Designing a nanobody against the phosphatase domain of cnrN

This site asks a binder to handle several kinds of chemistry at once: a leucine and a tryptophan offer a hydrophobic surface, while aspartates, a lysine-bearing loop and accessible backbone groups call for polar partners. The target is the tensin-type phosphatase domain of cnrN, a phosphatidylinositol 3,4,5-trisphosphate 3-phosphatase from Dictyostelium discoideum, and the binder is a 117-residue nanobody. All structures and effects on binding here are computed predictions, not measurements.

Target sequence: FKSKEMDLDLDLSYITDNILAMGFPGTGLEASWRNSIDDVCELLKQKHHGKYMIWNLSERVYDYSKLNNQILEFPFLDHHPPPLSLLFEIVNSLSNWLKADAENVAVVHCKGGKGRTGTIICCYLYYSCQFEIMDDAKNHFAEKRSKMKKGVTQPSQQRYINYFKEIVSGS

Starting nanobody: QLQLVESGGGLVQAGGSLRLSCTASGSTDGMGWFRQGPGKEREFVASIRVSTGRTYYVDSVKGRFTISRDNAKNTLYLQMNSLKSEDTAVYYCAAVRRIGDDGEFHWGKGTRVTVSS

Folding the sequences together gives this model.
């Protein structure tokens, strides 16, 4: 996301109008090369009027008070899928938040905002019937999030996306 | 190997000013200053994002310190005004090169700043 009016240059992508994927927010020296937590707060306040919730899928924490403590922690290992029960828990929490108010936005991040984040977002997009075909959800995520159009690439994450699809579809 | 060379440290009276410099031997994605006072842990002071020029400061130096960069010279500056005895520390230049989703960090050897009352 880039805006000259807001003076923002963020590693942050709108996957849909109400689903955002981003890289890990940082402070101090990390703010000079990662997303600044203050800049993320500026975006969410200005464009979404504070109607956001953040899913932190990483194993790192930050000063949540800078984002009004509107963060949910769902850590799982980098380069790995979550357990299936956790995957459904995360998807259900996204669904509940987004259904509560049409103006609500969900922000999902891990370290890079690609593999783990893409795993969750693709499953939600399929679950919410925004895509009838899981491969279309994966391609949409890759197109919106990656300059190389490579979204979720880890084989185990791909397998768990397929398991989720099979359970939801009854196959 | 990225190298960082600091200069500009010294002895100054409270209320005075100093300007620190740090020259990088190659390109960086972010640069900044840390300091370590007597008996204290190293702490963040200020940083700059090379691509946009956005700056970030620890609250205790806002309004007194200004970080800037000369892109042509690969040189980082810290203008330190209204110095206090609590600013006494070894000041370290830091830089990061982005590698995928991670940062490769590089540190200078430090320059001593002493603020006398």
């Amino acid at each position: 996301f880039k805006s000259k009016e807001m003076d923002l240059d963020l590693d942050l992508s709108y996957i849909t109008d109400n689903i955002l994927a981003m890289g890990f927010p940082g402070t101090g020296l990390e703010a000079s090369w990662r997303n600044s937590i203050d800049d993320v707060c500026e975006l969410l306040k200005q464009k979404h009027h504070g109607k956001y919730m953040i899913w932190n899928l990483s194993e790192r924490v930050y000063d949540y008070s800078k984002l009004n403590n509107q963060i949910l922690e769902f850590p799982f290992l980098d380069h790995h899928p979550p357990p299936l029960s956790l995957l459904f828990e995360i998807v259900n929490s996204l669904s509940n938040w987004l259904k509560a108010d049409a103006e609500n936005v969900a922000v999902v991040h891990c370290k890079g905002g690609k593999g783990r984040t893409g795993t969750i977002i693709c499953c939600y997009l399929y679950y919410s019937c925004q895509f009838e075909i899981m491969d279309d959800a994966k391609n949409h995520f890759a197109e919106k999030r990656s300059k190389m159009k490579k979204g979720v690439t880890q084989p185990s994450q791909q397998r768990y996306i397929n398991y989720f699809k099979e359970i939801v579809s009854g196959s | 190997q990225l190298q960082l060379v600091e200069s500009g440290g010294g002895l100054v009276q409270a209320g005075g000013s100093l300007r620190l410099s740090c020259t990088a031997s190659g390109s960086t994605d972010g640069m900044g200053w840390f300091r370590q006072g007597p008996g204290k842990e190293r702490e963040f002071v200020a940083s700059i994002r090379v691509s946009t020029g956005r700056t970030y400061y620890v609250d205790s130096v806002k309004g007194r310190f200004t970080i800037s960069r000369d892109n042509a010279k690969n040189t980082l500056y810290l203008q330190m005004n209204s110095l206090k005895s609590e600013d006494t520390a070894v000041y370290y230049c830091a830089a990061v090169r982005r590698i995928g989703d991670d940062g490769e960090f590089h540190w200078g050897k430090g320059t001593r700043v002493t603020v006398s009352s």

Numbering is sequential along each chain and follows no antibody scheme. At the start, the binder's F34, F44, S47, V96 and F105 cover target G28, L29 and W33. In and around CDR2, the second binding loop, binder R49 and Y56 meet the target's A31–S36 stretch, while T52 and R54 reach its aspartates. In CDR3, D101 and D102 lie against target K111. Each round mutates the running best, initially this design.

Round 1. All told, the I99T/G103A variant is predicted to bind the target much as the start does. Neither side chain at CDR3 position 99 makes a lasting contact. A103 rests on target W33, which the glycine only grazes, and binder D102 gains a salt bridge to target R34. The extra contacts bring no clear benefit, so neither mutation is kept.

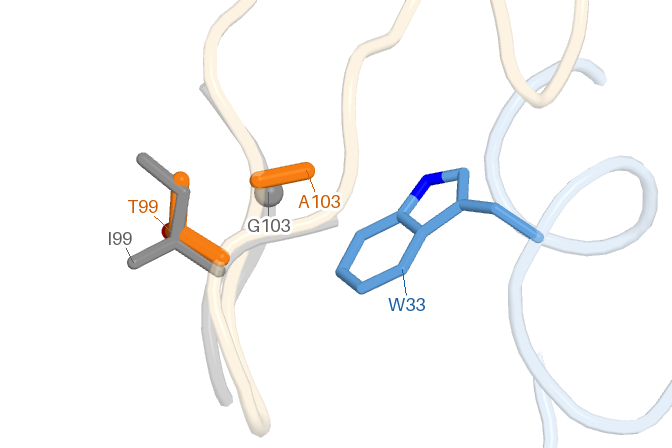
G103A and I99T beside target W33, with old side chains in gray, new ones in orange and target residues in blue. The close-ups each come from a single predicted structure, whose polar contacts are dashed; the text follows the consensus of the predictions, so the two can differ.

Round 2. D101Y vs. the running best: weaker predicted binding. The tyrosine preserves the backbone hydrogen bond to target R34 and the contacts with K111 and G112, and it also reaches K114. A small acid may simply suit this positively charged loop better than a bulky neutral ring. D101 stays.

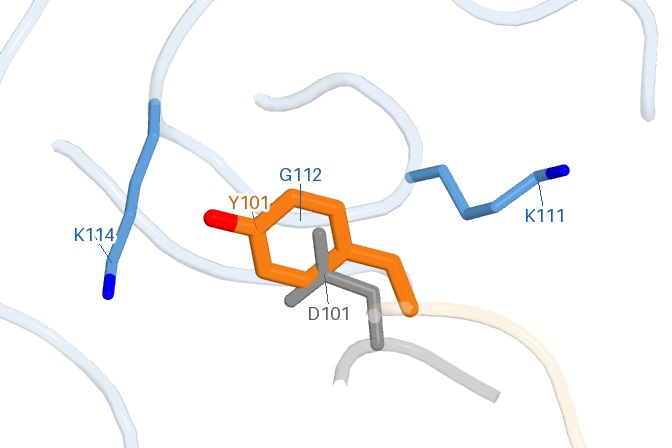
D101Y with target K111, G112 and K114.

Round 3. The G30V/D101E variant is assessed next, and its computed binding is far weaker than that of the running best. Beforehand, G30 in CDR1 brushes target S32 and D101 meets target R34, K111 and G112; afterwards, the nanobody cannot be placed reliably. Valine may restrict the loop, or glutamate may be too long despite keeping the charge, but the pair cannot tell us which.

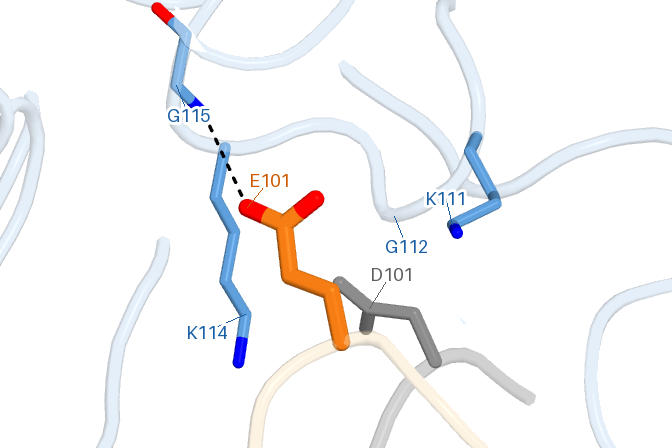
D101E with target K111, G112, K114 and G115.

Round 4. Against the target, the V96E/R98I variant is predicted to perform far worse than the running best. In the parent's CDR3, V96 lies against target W33, and R98 lightly touches target D11 and W33. The mutant has no dependable binding mode. Putting a charge against the hydrophobic patch is a plausible cost, though losing the arginine could matter too.

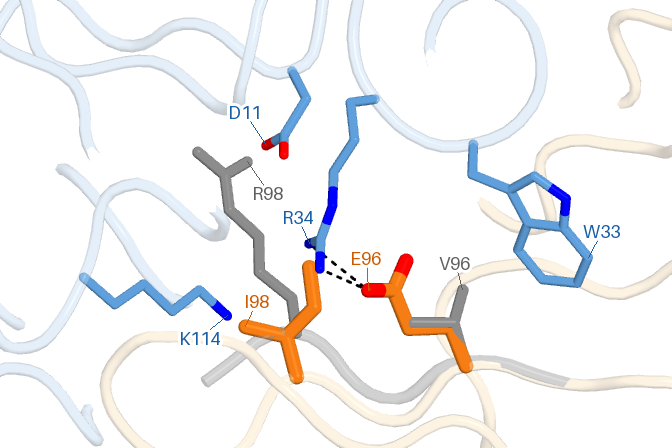
V96E and R98I near target D11, W33, R34 and K114, with the old binder laid onto the new pose.

Round 5. Judged against the running best, the D101M variant's modelled hold on the target is looser. Methionine retains the backbone bond to target R34 and the contact with K111, but leaves G112. Elsewhere, binder F105 comes off target W33, while binder R54 adds contacts with target D39 and E42. As with tyrosine, a larger neutral residue seems a poor substitute for aspartate here.

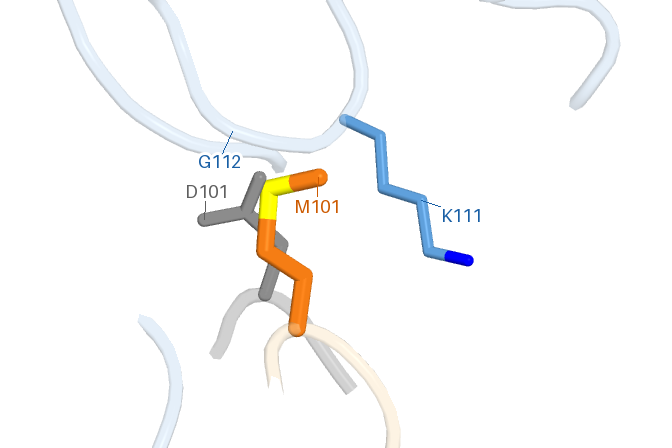
D101M with target K111 and G112.

Round 6. The predicted outcome for G30S/R49F, compared with the running best, is a large loss. Binder R49 normally hydrogen-bonds to the backbone of target A31 and R34 and lies across S32 and W33, whereas G30 hardly meets the target. No trustworthy complex emerges for the mutant. Phenylalanine's side chain cannot donate those bonds, which makes it the likelier culprit, although G30S is not cleared.

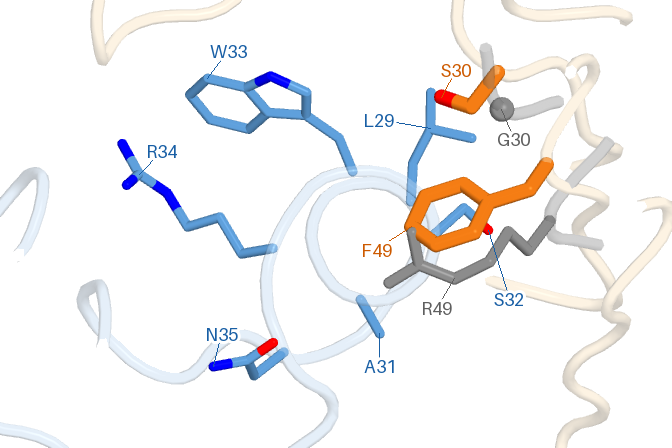
R49F and G30S with target L29 and A31 through N35.

Round 7. All told, the D29Y variant is expected to bind the target far more weakly. D29, in CDR1, only skims target S32 and W33, yet with tyrosine there the nanobody's placement becomes uncertain. Such faint contacts do not explain the loss; perhaps the aspartate helps shape its loop.

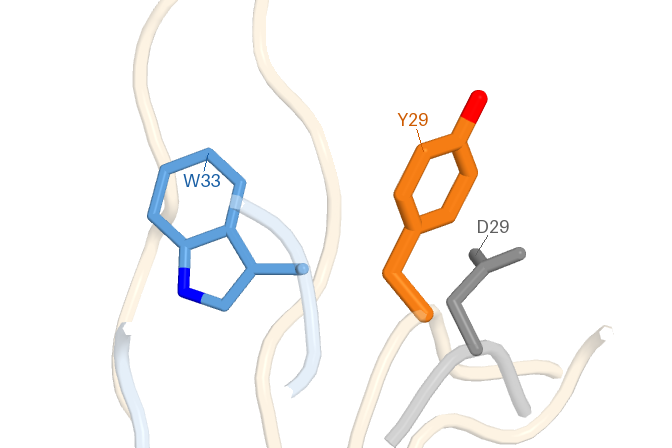
D29Y with target W33.

Round 8. E104D vs. the running best: stronger predicted binding. Neither acid at this CDR3 position contacts the target steadily, but binder R54 now rests against target D39 and forms a salt bridge with E42. Those same additions accompany a loss in round 5, so they are not a sufficient explanation. The shorter side chain may act through loop conformation. E104D is carried forward.

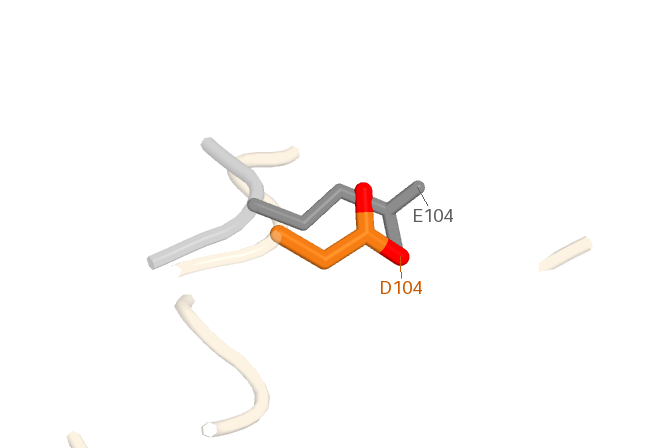
E104D, with no target residue close enough to be drawn.

Round 9. For the T52H/Y56K variant, computed binding is far weaker than that of the new running best. In the parent, T52 touches target D9, while Y56 sits on target A31 and S36 and hydrogen-bonds to D39. The mutant cannot be positioned with confidence. Lysine might look attractive near aspartates, but it gives up the ring and hydroxyl, and histidine may crowd position 52.

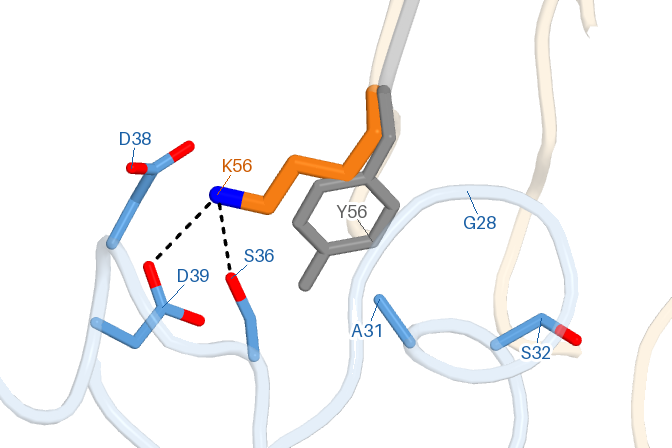
Y56K with target G28, A31, S32, S36, D38 and D39.

Round 10. Against the target, the D101G/D102Y variant performs far worse than the running best in the prediction. No reliable arrangement replaces the one in which D101 meets target R34 and G112 and D102 pairs with target K111. Removing both acids probably spoils the charge match with the lysine loop, and glycine may also loosen CDR3.

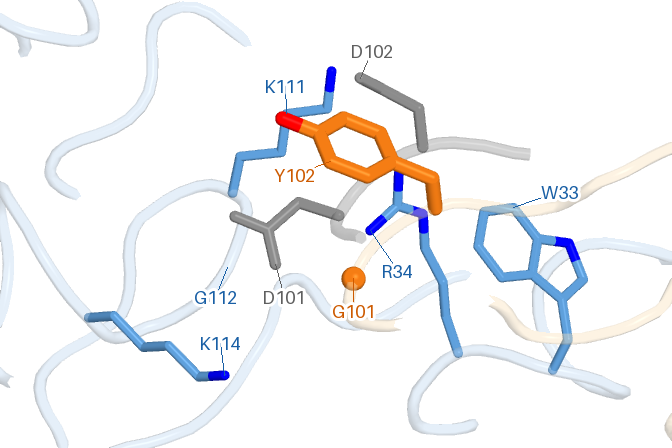
D101G and D102Y with target W33, R34, K111, G112 and K114.

Round 11. Judged against the running best, the I48T/Y56H variant's predicted hold is looser. Either residue at binder position 48 only grazes target S32. H56 still covers target A31 and S36 but lacks tyrosine's hydrogen bond to D39. Binder T52 also leaves target D9, and binder R54 and R98 lose salt bridges to target E42 and D11, respectively. The missing hydroxyl may contribute, as may a disturbance of CDR2 by I48T.

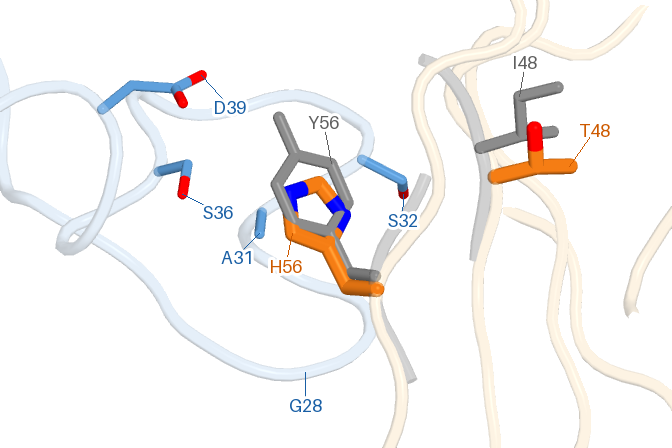
Y56H and I48T with target G28, A31, S32, S36 and D39.

Round 12. The computed outcome for T52S, with the running best as the point of comparison, is a slight gain. Serine touches target D9 just as threonine does. Binder Y56 picks up target S32, while binder R54 gives up its bridge to target E42. Dropping a methyl group may let CDR2 settle a little more comfortably. T52S joins E104D in the running best.

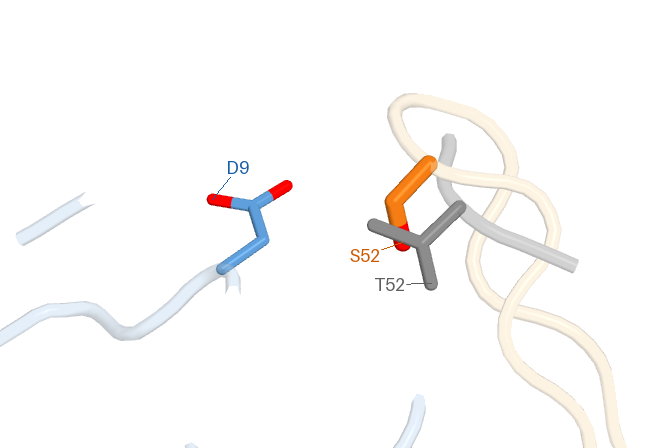
T52S with target D9.

Round 13. All told, D101Y on this updated background is predicted to bind far more weakly. Tyrosine keeps the contacts with target R34 and G112, and both touches and hydrogen-bonds to K114. However, binder Y56 leaves target S32, and binder R98 loses its salt bridge to target D11 and its bond to the W33 backbone. The ring seems to win a local contact at its neighbours' expense.

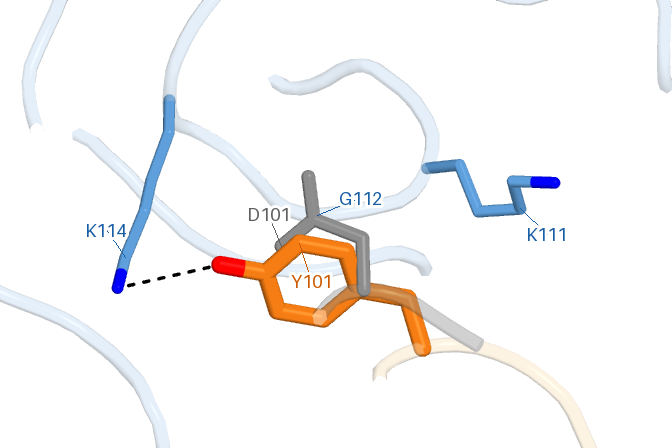
D101Y on the updated background, with target K111, G112 and K114.

Round 14. G100S/F105E vs. the running best: stronger modelled binding. Position 100 has no steady target contact before or after, and E105 gives up the phenylalanine's contacts with target L29 and W33. Away from these CDR3 mutations, binder S52 gains a hydrogen bond to target D9. The contacts do not readily explain why this trade pays, and neither mutation can be credited alone. Both are carried forward.

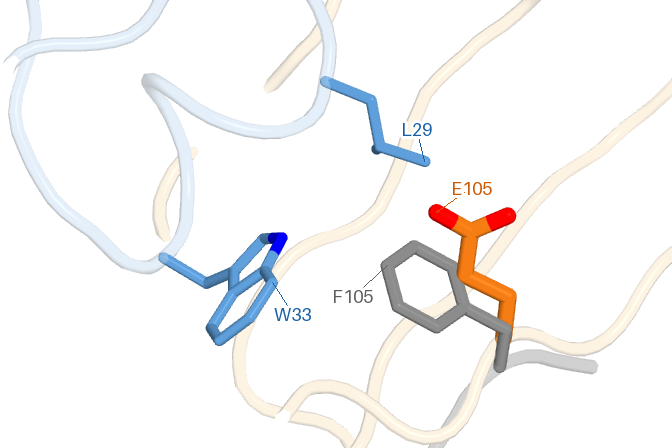
F105E with target L29 and W33.

Round 15. Next comes R98W/D102F, whose predicted binding is far weaker than that of the running best. W98 lies against target D11 and W33 without arginine's salt bridge or backbone hydrogen bond. F102 forfeits the bridge to target K111 and merely brushes W33 and H79. Binder D101 gains a bridge to target K114 but leaves R34 and G112. Aromatic bulk apparently cannot replace these charge pairs.

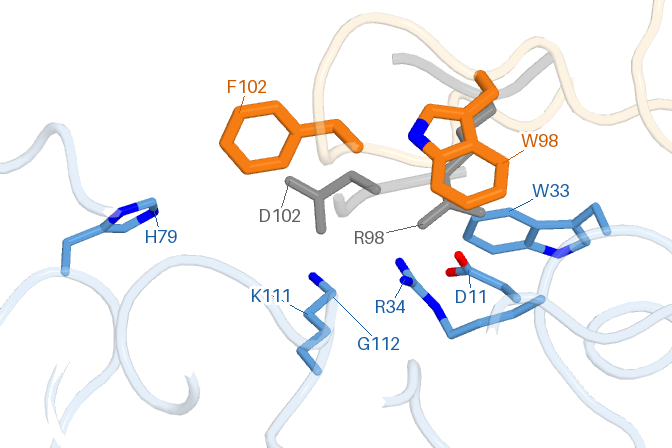
R98W and D102F with target D11, W33, R34, H79, K111 and G112.

Round 16. Against the target, the R54K/Y56I variant is expected to perform far worse than the running best. Binder R54 bridges target D7 and D39 and bonds to the D7 backbone, while Y56 meets target A31, S32, S36 and D39. The mutant's placement is unreliable. Lysine keeps the charge but probably cannot span as many partners as arginine, and isoleucine has neither ring nor hydroxyl.

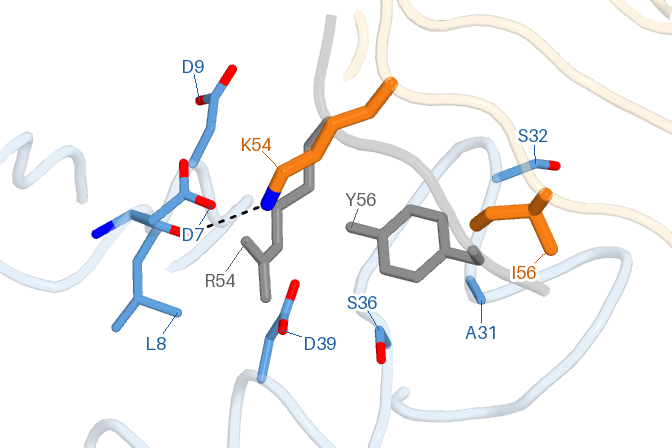
R54K and Y56I with target D7, L8, D9, A31, S32, S36 and D39.

Round 17. Judged against the running best, the G30I/S47Q variant's computed hold is far looser. In the parent, G30 skims target S32 and W33, and S47 bonds to the target's G28 backbone while touching L29. No convincing complex is found for the mutant. Both replacements are larger, so crowding at either position is a reasonable guess.

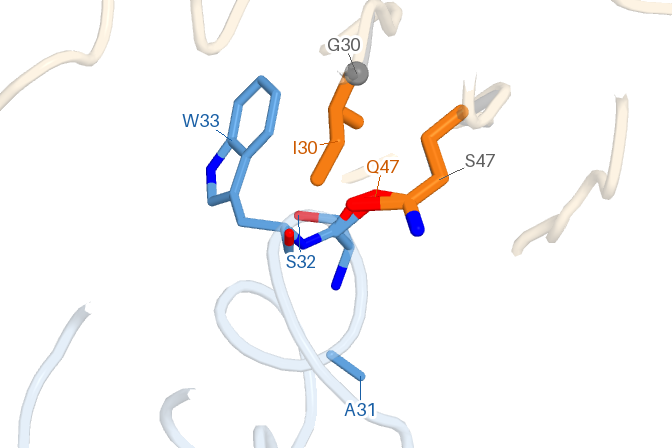
S47Q and G30I near target A31, S32 and W33, with the old binder laid onto the new pose.

Round 18. The predicted outcome for S52T, compared with the running best, is a large loss. Threonine still touches target D9 but loses the hydrogen bond, and the nanobody shifts. Binder S47 moves from target G28 and L29 to S32, binder F44 slides from G28 to L29, and binder D29 pairs with target K147. The same methyl group matters only slightly in round 12, so its cost appears to depend on the G100S/F105E background.

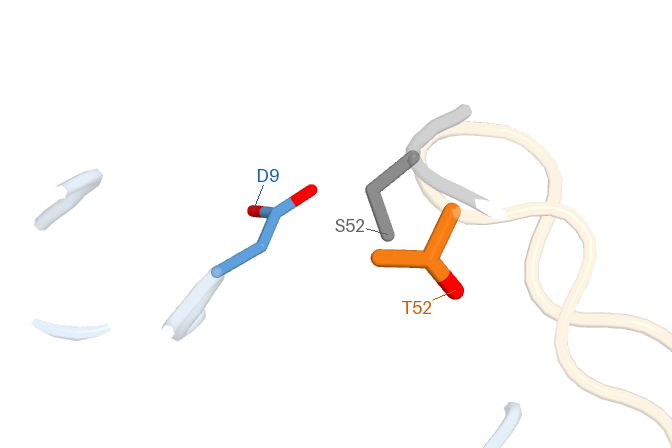
S52T with target D9.

The best design overall is the one from round 14, carrying T52S, G100S, E104D and F105E. It is predicted to bind far better than the start, with a confidently modelled interface.

Final nanobody: QLQLVESGGGLVQAGGSLRLSCTASGSTDGMGWFRQGPGKEREFVASIRVSSGRTYYVDSVKGRFTISRDNAKNTLYLQMNSLKSEDTAVYYCAAVRRISDDGDEHWGKGTRVTVSS

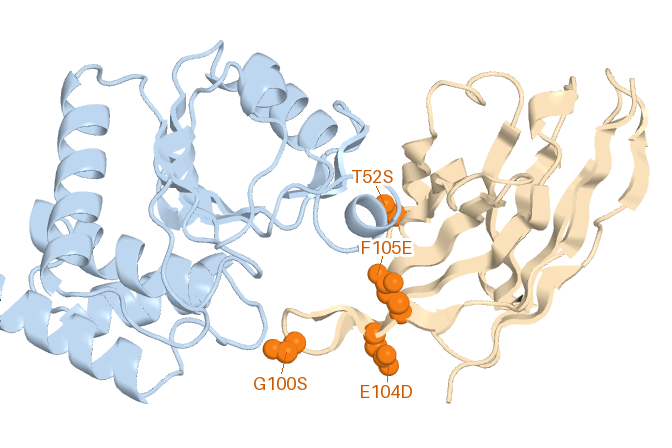
The final complex, with the target in pale blue, the binder in pale orange and side chains that differ from the start as orange spheres.

The predictions favor a binder that answers each charged region in kind. Arginines at binder positions 49, 54 and 98 pair with target D9, D7/D39 and D11, respectively, and also hydrogen-bond to the target's backbone. Small hydroxyl side chains at 51 and 52 bond to target D9, and tyrosine at 56 supplies both a flat surface and a bond to target D39. Aspartates at 101 and 102 suit the lysine loop. Binder F34, F44 and V96 provide hydrophobic cover for target G28, L29 and W33, with a small serine at 47 fitting alongside. D104 and the S100/E105 pair are favored despite making no steady target contact.

The predictions argue against tyrosine or methionine at binder position 101, tyrosine at 29, and threonine at 52 in the final background. Paired mutations also caution against enlarging G30 or S47, charging V96, or replacing Y56, D102 or the interface arginines, although individual blame is uncertain there. At this site, an added contact is expected to be worth little if it disturbs the existing salt bridges and hydrogen bonds.